The target is a DUF503 domain-containing protein from Actinomycetota.

Target sequence: MLAALVTVELHVPGASSLKERRGPVRSLVRRLRNDLDVSVAELGDQDLWQRATLGVAIAASSEVGARKVAQSVEKICAGDPRVEVIGFSVEIVQTES

Starting binder: MSELEKFEKKLEGKNTKEALDLFLDKLSKLYREMEKAGYSKEAKKKFKRDKRRYLKLVVKYVEKEYKEKKAQ

Folding the sequences together gives this model.
């Protein structure tokens, strides 16, 4: 078993308040949770109007499997017209590495 | 008791999904600390170090849970 942490940095175009940012980001979080078997959370205090950072935690039996799920996360985020992906990273950890 | 030890204790009795959710909750708090420190070089370094420490603990726990479940 291994775990992966996917970090997604988002830009929310046209948002002029934290309230306007919240809808698209929350919707995307729900979609990730519903469509994928992953844990998802917004990171930090979410103080930026047009920026959000998502953490996605993945448990997998292989690196290939973890990266496949991470790719699905990226596709879902990139396909959402309300946001723009401006950063994407994957960190994978195993107990016996 | 250290923060790492407190977190490890919270994992007791959790399934894989619950453990990953607890990790993300901790990670969000760590991110908040980095934000409050203004993303200084020192704060970013601390965040990266702590993130990896907690992720390693969760992986160890999830591996243990998987092996125990398989043995039943």
């Amino acid at each position: 078993m291994l775990a992966a942490l996917v970090t997604v940095e988002l830009h929310v175009p046209g948002a002029s308040s934290l309230k306007e940012r919240r809808g698209p980001v929350r919707s995307l979080v729900r979609r990730l949770r519903n469509d994928l078997d992953v844990s998802v959370a917004e990171l930090g205090d979410q103080d930026l109007w047009q920026r959000a950072t998502l953490g996605v935690a993945i448990a997998a039996s292989s690196e290939v499997g973890a990266r496949k799920v991470a790719q699905s996360v990226e596709k879902i985020c990139a396909g959402d017209p309300r946001v723009e992906v401006i950063g994407f990273s994957v960190e994978i950890v195993q107990t016996e590495s | 008791m250290s923060e790492l030890e407190k977190f490890e204790k919270k994992l007791e009795g959790k399934n894989t999904k619950e453990a990953l959710d607890l990790f993300l909750d901790k990670l969000s708090k760590l991110y908040r600390e980095m934000e409050k420190a203004g993303y200084s070089k020192e704060a970013k370094k601390k965040f990266k170090r702590d993130k990896r420490r907690y992720l390693k603990l969760v992986v160890k726990y999830v591996e243990k849970e998987y092996k125990e479940k398989k043995a039943q």

Nothing here comes from a binding experiment; every structure and every effect is a prediction.

The first mutant changes the binder's phenylalanine 23 to methionine. In the starting design, which serves as the reference, this helix 2 residue packs against the target's Leu5. The edit is predicted to diminish binding sharply. Met23 only grazes Leu5, and the binder's Lys17 and Ser28 lose polar contacts. A flexible chain probably fills this space less well than a broad, rigid ring.

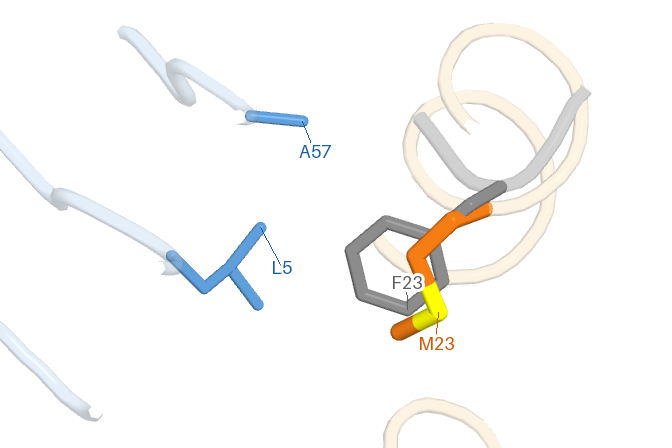
Phenylalanine 23 to methionine near target Leu5 and Ala57, with the old side chain gray, the new one orange and target residues blue. These views use one predicted model apiece and draw its polar contacts as dashes; the text follows the consensus of the predictions, so the two can differ.

One turn earlier in helix 2, the binder's Leu20 lies across target Ala57, Ile58 and Ala59. Changing leucine 20 to alanine is predicted to diminish binding greatly. Ala20 makes only glancing contact with target Ser39 and Ala57. With small alanines on this part of the strand, the binder presumably has to supply the hydrophobic bulk.

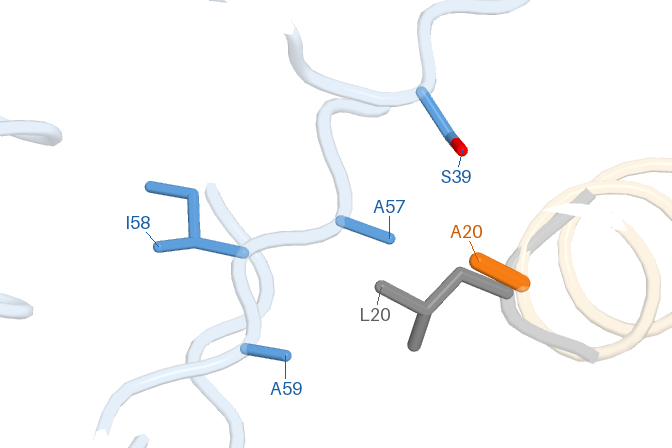
Leucine 20 to alanine, with target Ser39, Ala57, Ile58 and Ala59.

Back at the ring that rests on target Leu5, the edit is phenylalanine 23 to isoleucine. Predicted binding is strongly diminished. The complex has no reliable pose, so I cannot assign new contacts. Taken with methionine, this suggests that hydrophobicity alone is insufficient and that the ring's size or shape matters.

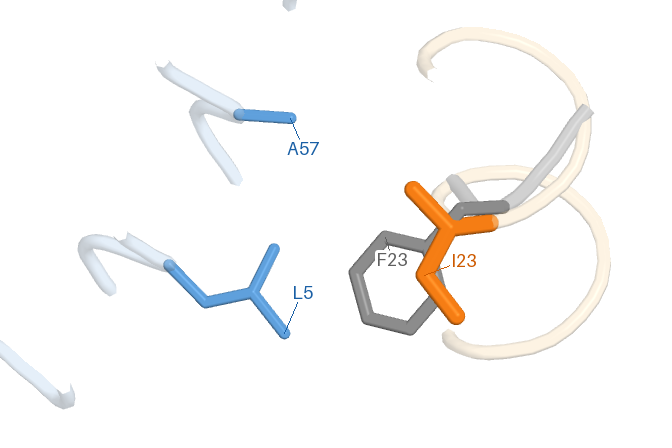
Phenylalanine 23 to isoleucine, with target Leu5 and Ala57.

The binder's Leu24, also on helix 2, spans neighbouring target strands, touching Ser39, Val40, Ala41, Gly55 and Ala57. The mutant taking leucine 24 to lysine is predicted to diminish binding severely. Again the binder finds no convincing placement. The likely problem is burying a charge on a flat, mostly nonpolar patch with no acid to compensate it.

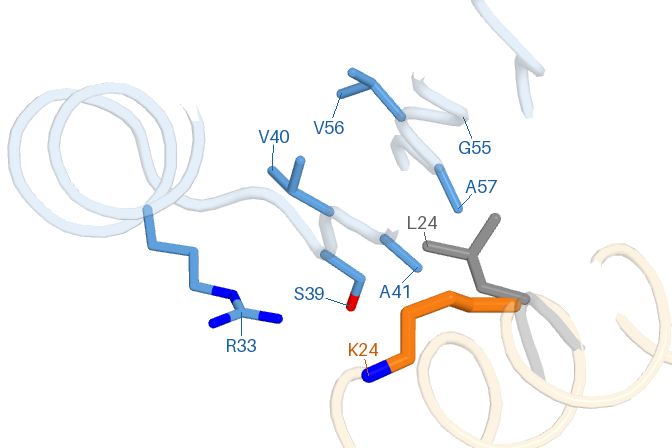
Leucine 24 to lysine, laid onto the reference pose, with target residues including Ser39, Val40, Ala41, Gly55 and Ala57.

Farther along the helix comes tyrosine 31 to serine. The tyrosine packs against target Leu43, Gly44 and Thr53 and hydrogen bonds to that threonine. The prediction is for greatly diminished binding. Ser31 makes a hydrogen bond to the Gly44 backbone, but the ring's packing is gone, and the binder's Ser28 and Arg32 also lose contacts with this loop. A hydroxyl on a short side chain seems a poor exchange for that coverage.

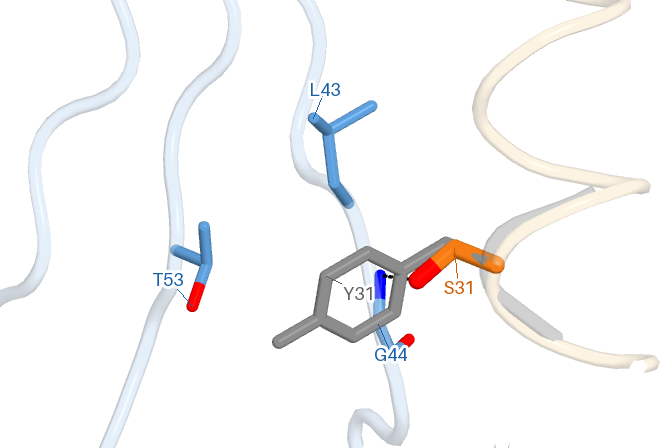
Tyrosine 31 to serine, with target Leu43, Gly44 and Thr53.

On helix 3, the binder's Arg52 forms a salt bridge with target Glu91. Changing arginine 52 to tyrosine leaves predicted binding about the same, and the reference stays. Tyr52 packs on target Val93 instead. Either the new packing offsets the lost ion pair, or neither contributes much.

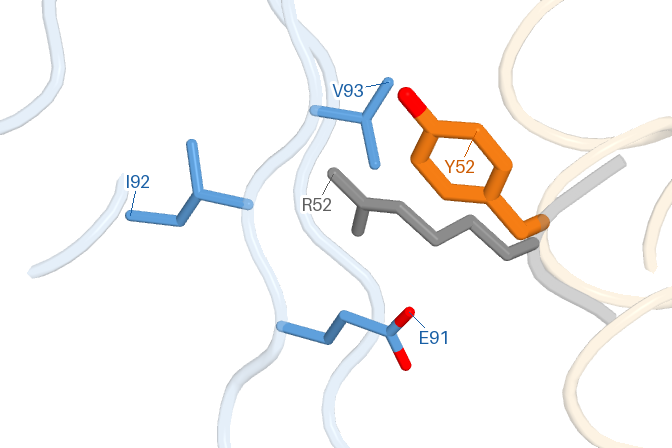
Arginine 52 to tyrosine, with target Glu91, Ile92 and Val93.

Lysine 17 to alanine alters the beginning of helix 2, where the lysine pairs with target Asp37. Binding is predicted to hold roughly steady, and the edit is not kept. Ala17 just brushes target Ser39. Salt bridges at an interface's rim compete with water and often add little, which may be the case here.

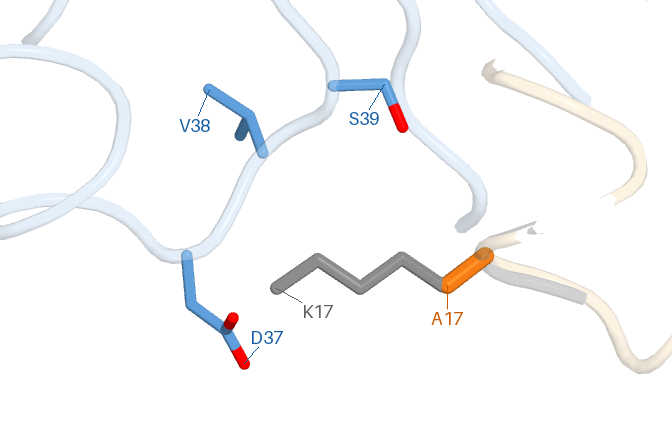
Lysine 17 to alanine, with target Asp37, Val38 and Ser39.

Late in helix 3, the binder's Tyr66 rests on target Met1. With the change of tyrosine 66 to lysine, predicted binding hardly moves, so the reference is retained. Lys66 scarcely reaches Met1, while the binder's Val59 picks up contact with it. This ring looks dispensable, perhaps because it only meets the end of the target chain.

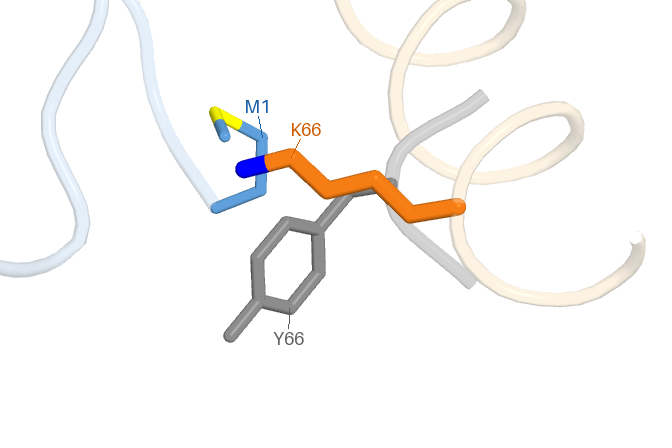
Tyrosine 66 to lysine, with target Met1.

The next edit is leucine 55 to arginine, at a helix 3 residue that packs against target Glu91 and Val93. It is predicted to diminish binding drastically. No dependable pose emerges. Although Glu91 offers an opposite charge, the surroundings also include target Ala3, Leu5 and Val93, and a long, charged side chain probably fits badly among them.

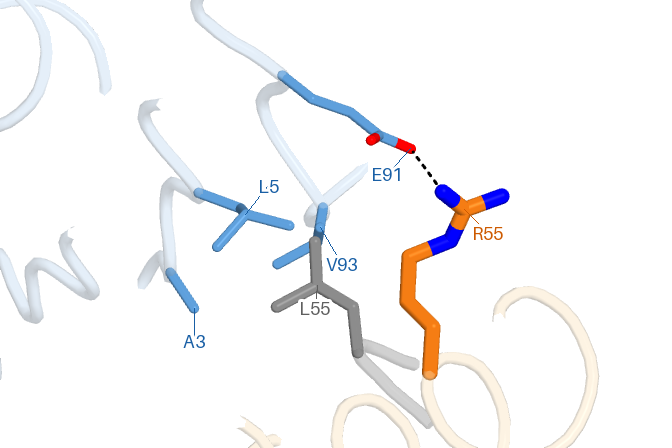
Leucine 55 to arginine, with target Ala3, Leu5, Glu91 and Val93.

A turn along, the binder's Val59 sits where the target's two ends run together, touching Ala3, Val93, Gln94 and Thr95. Taking valine 59 to leucine has little effect on predicted binding and is not carried forward. Leu59 keeps those contacts and adds target Met1 and Leu2, but the binder's Lys17 and Arg32 lose their salt bridges. Touching more of the target here brings no apparent net benefit.

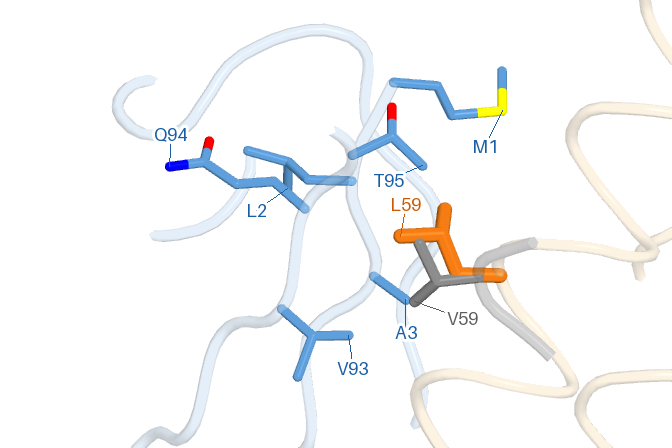
Valine 59 to leucine, with target Met1, Leu2, Ala3, Val93, Gln94 and Thr95.

In the middle of helix 2, the binder's Leu27 bridges target Leu5 and Leu43. Changing leucine 27 to glycine is predicted to diminish binding substantially. Gly27 leaves Leu5 and has only a trace of contact with Leu43. Lost packing is one possible cause, but glycine also makes a helix more flexible, and this mutant cannot separate the two.

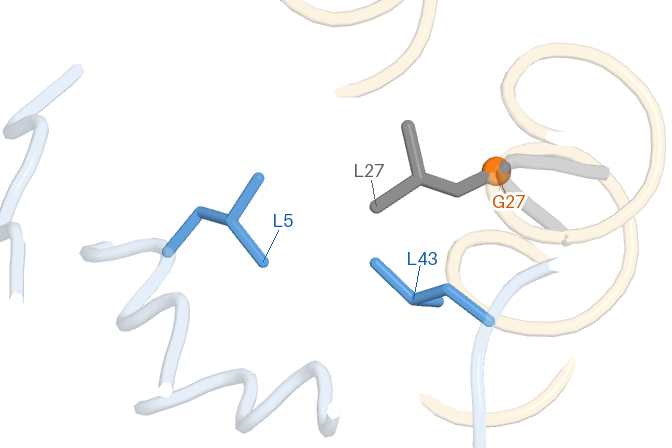
Leucine 27 to glycine, with target Leu5 and Leu43.

Aspartate 21 to glycine replaces a helix 2 residue that hydrogen bonds to target Ser39. Here predicted binding is heavily diminished. Gly21 is barely in contact with the serine, the binder's Leu20 comes off target Ile58, and the Lys17 and Arg32 salt bridges disappear. The missing hydrogen bond and a less stable helix could both contribute.

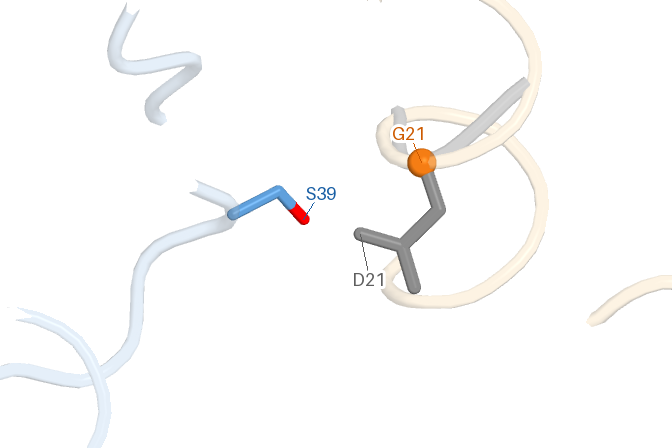
Aspartate 21 to glycine, with target Ser39.

The following mutant changes the binder's valine 59 to alanine, again at the side chain touching target Ala3, Val93, Gln94 and Thr95. This is predicted to boost binding, and it becomes the reference. The binder's Ala59 touches only Val93, while its Leu55 now reaches target Leu5. Alanine favors helix more than valine does, and its small size may let helix 3 settle better. Since leucine was tolerated, simple overcrowding is an incomplete explanation.

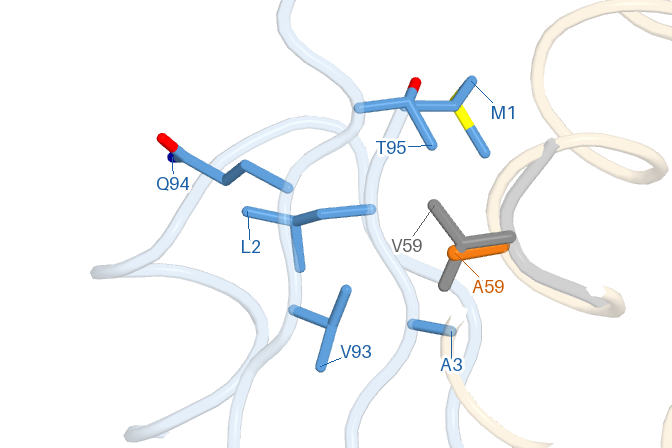
Valine 59 to alanine, with target Met1, Leu2, Ala3, Val93, Gln94 and Thr95.

On this new reference, the edit is lysine 51 to threonine. The helix 3 lysine packs on target Leu5 and forms a salt bridge with Glu91. Binding is predicted to be essentially unchanged, and the lysine stays. Thr51 only skims both residues, while the binder's Leu55 trades target Leu5 for Ala4. As with Arg52, this individual ion pair seems optional.

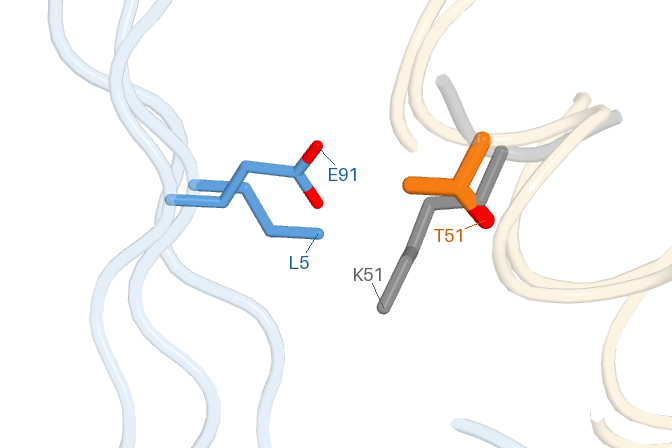
Lysine 51 to threonine, with target Leu5 and Glu91.

Leucine 27 to alanine revisits the binder side chain between target Leu5 and Leu43. Predicted binding stays level with the reference, which is kept. Ala27 hardly touches Leu43, much like glycine, though the binder's Ser28 and Arg32 regain contacts with target Gly44 and Asp45. The glycine penalty may therefore owe more to helix flexibility than to lost packing, with the caveat that the two mutants come from different references.

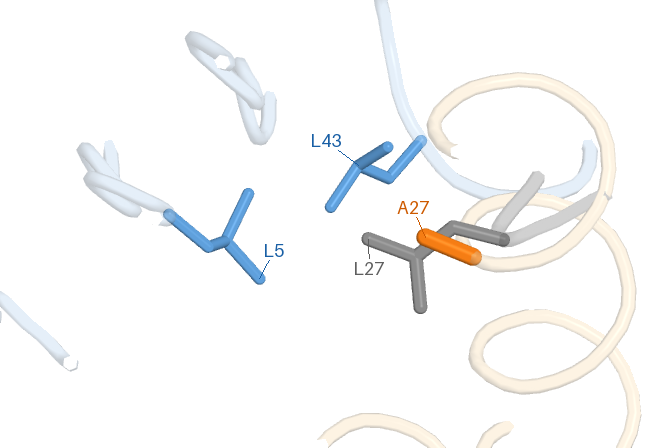
Leucine 27 to alanine, with target Leu5 and Leu43.

In the current reference, the binder's Leu55 contacts target Ala3, Leu5, Glu91 and Val93. Changing leucine 55 to isoleucine is predicted to diminish binding. Ile55 retains only Val93, and the binder's Lys56 and Lys60 lose their hold on Val93 and Thr95, respectively. Branching closer to the backbone probably spoils the fit; with the arginine result, this points to a need for both nonpolar character and leucine's shape.

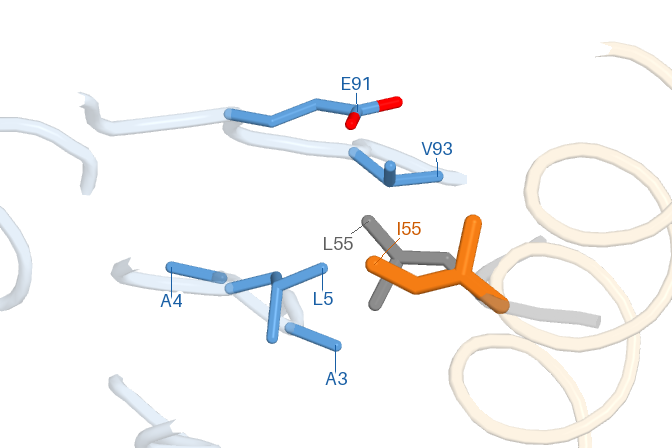
Leucine 55 to isoleucine, with target Ala3, Ala4, Leu5, Glu91 and Val93.

Another mutant takes leucine 27 to phenylalanine, at the position lying against target Leu5 and Leu43. The prediction is diminished binding. Phe27 touches the same residues, so the contacts themselves do not explain the loss. The ring may be too bulky for a space that accepts either leucine or alanine.

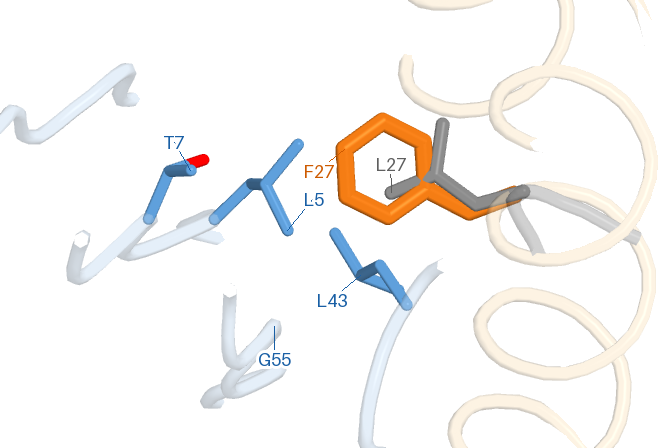
Leucine 27 to phenylalanine, with target Leu5, Thr7, Leu43 and Gly55.

Alanine 19 to isoleucine changes a helix 2 residue with no persistent target contact. The edit is predicted to boost binding, and this mutant becomes the reference. Ile19 has no stable target contact either, but the binder's Val62 now packs on target Ala59 and its Glu63 on target Met1, while its Leu55 and Lys60 lose contacts. The effect is presumably indirect, perhaps through better packing within the binder, though the contacts do not establish that.

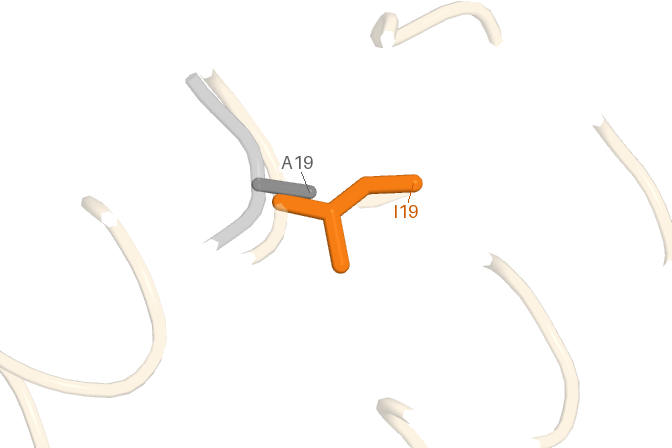
Alanine 19 to isoleucine, with no target residue close enough to be drawn.

The best design overall carries valine 59 to alanine and alanine 19 to isoleucine. It has a confidently modelled interface and is predicted to bind better than the start.

Final binder: MSELEKFEKKLEGKNTKEILDLFLDKLSKLYREMEKAGYSKEAKKKFKRDKRRYLKLVAKYVEKEYKEKKAQ

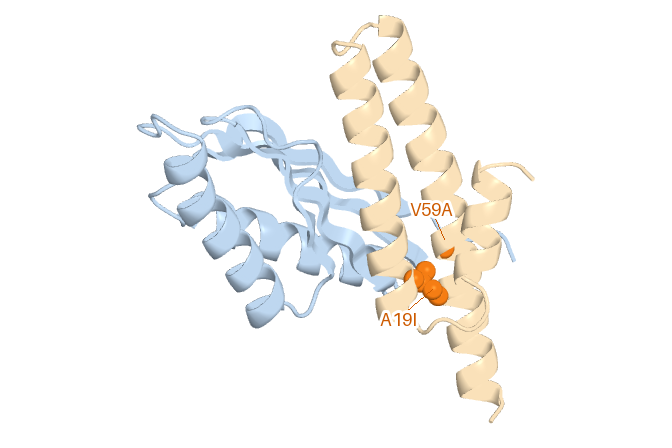
The final complex, with the target pale blue, the binder pale orange and the side chains that differ from the start as orange spheres.

For this target, the predictions favor well-fitted hydrophobic side chains laid across its strands. On binder helix 2, that means leucines at 20 and 24 over the small residues around target Ala57, phenylalanine at 23 against target Leu5, and tyrosine at 31 against target Leu43, Gly44 and Thr53. Aspartate at 21, hydrogen bonded to target Ser39, is worth keeping, although only glycine was tried in its place. Binder position 27 accepts leucine or alanine. On helix 3, the preference is for leucine at 55 and alanine at 59, both against target Val93. Away from the contact surface, isoleucine is favored over alanine at binder position 19.

The binder's Lys17, Lys51, Arg52 and Tyr66 each tolerate the single replacement tried, so their salt bridges and rim packing appear to be lower priorities. The predictions argue against positive charges at 24 or 55, glycine at 21 or 27, small side chains at 20 or 31, methionine or isoleucine at 23, isoleucine at 55, and phenylalanine at 27.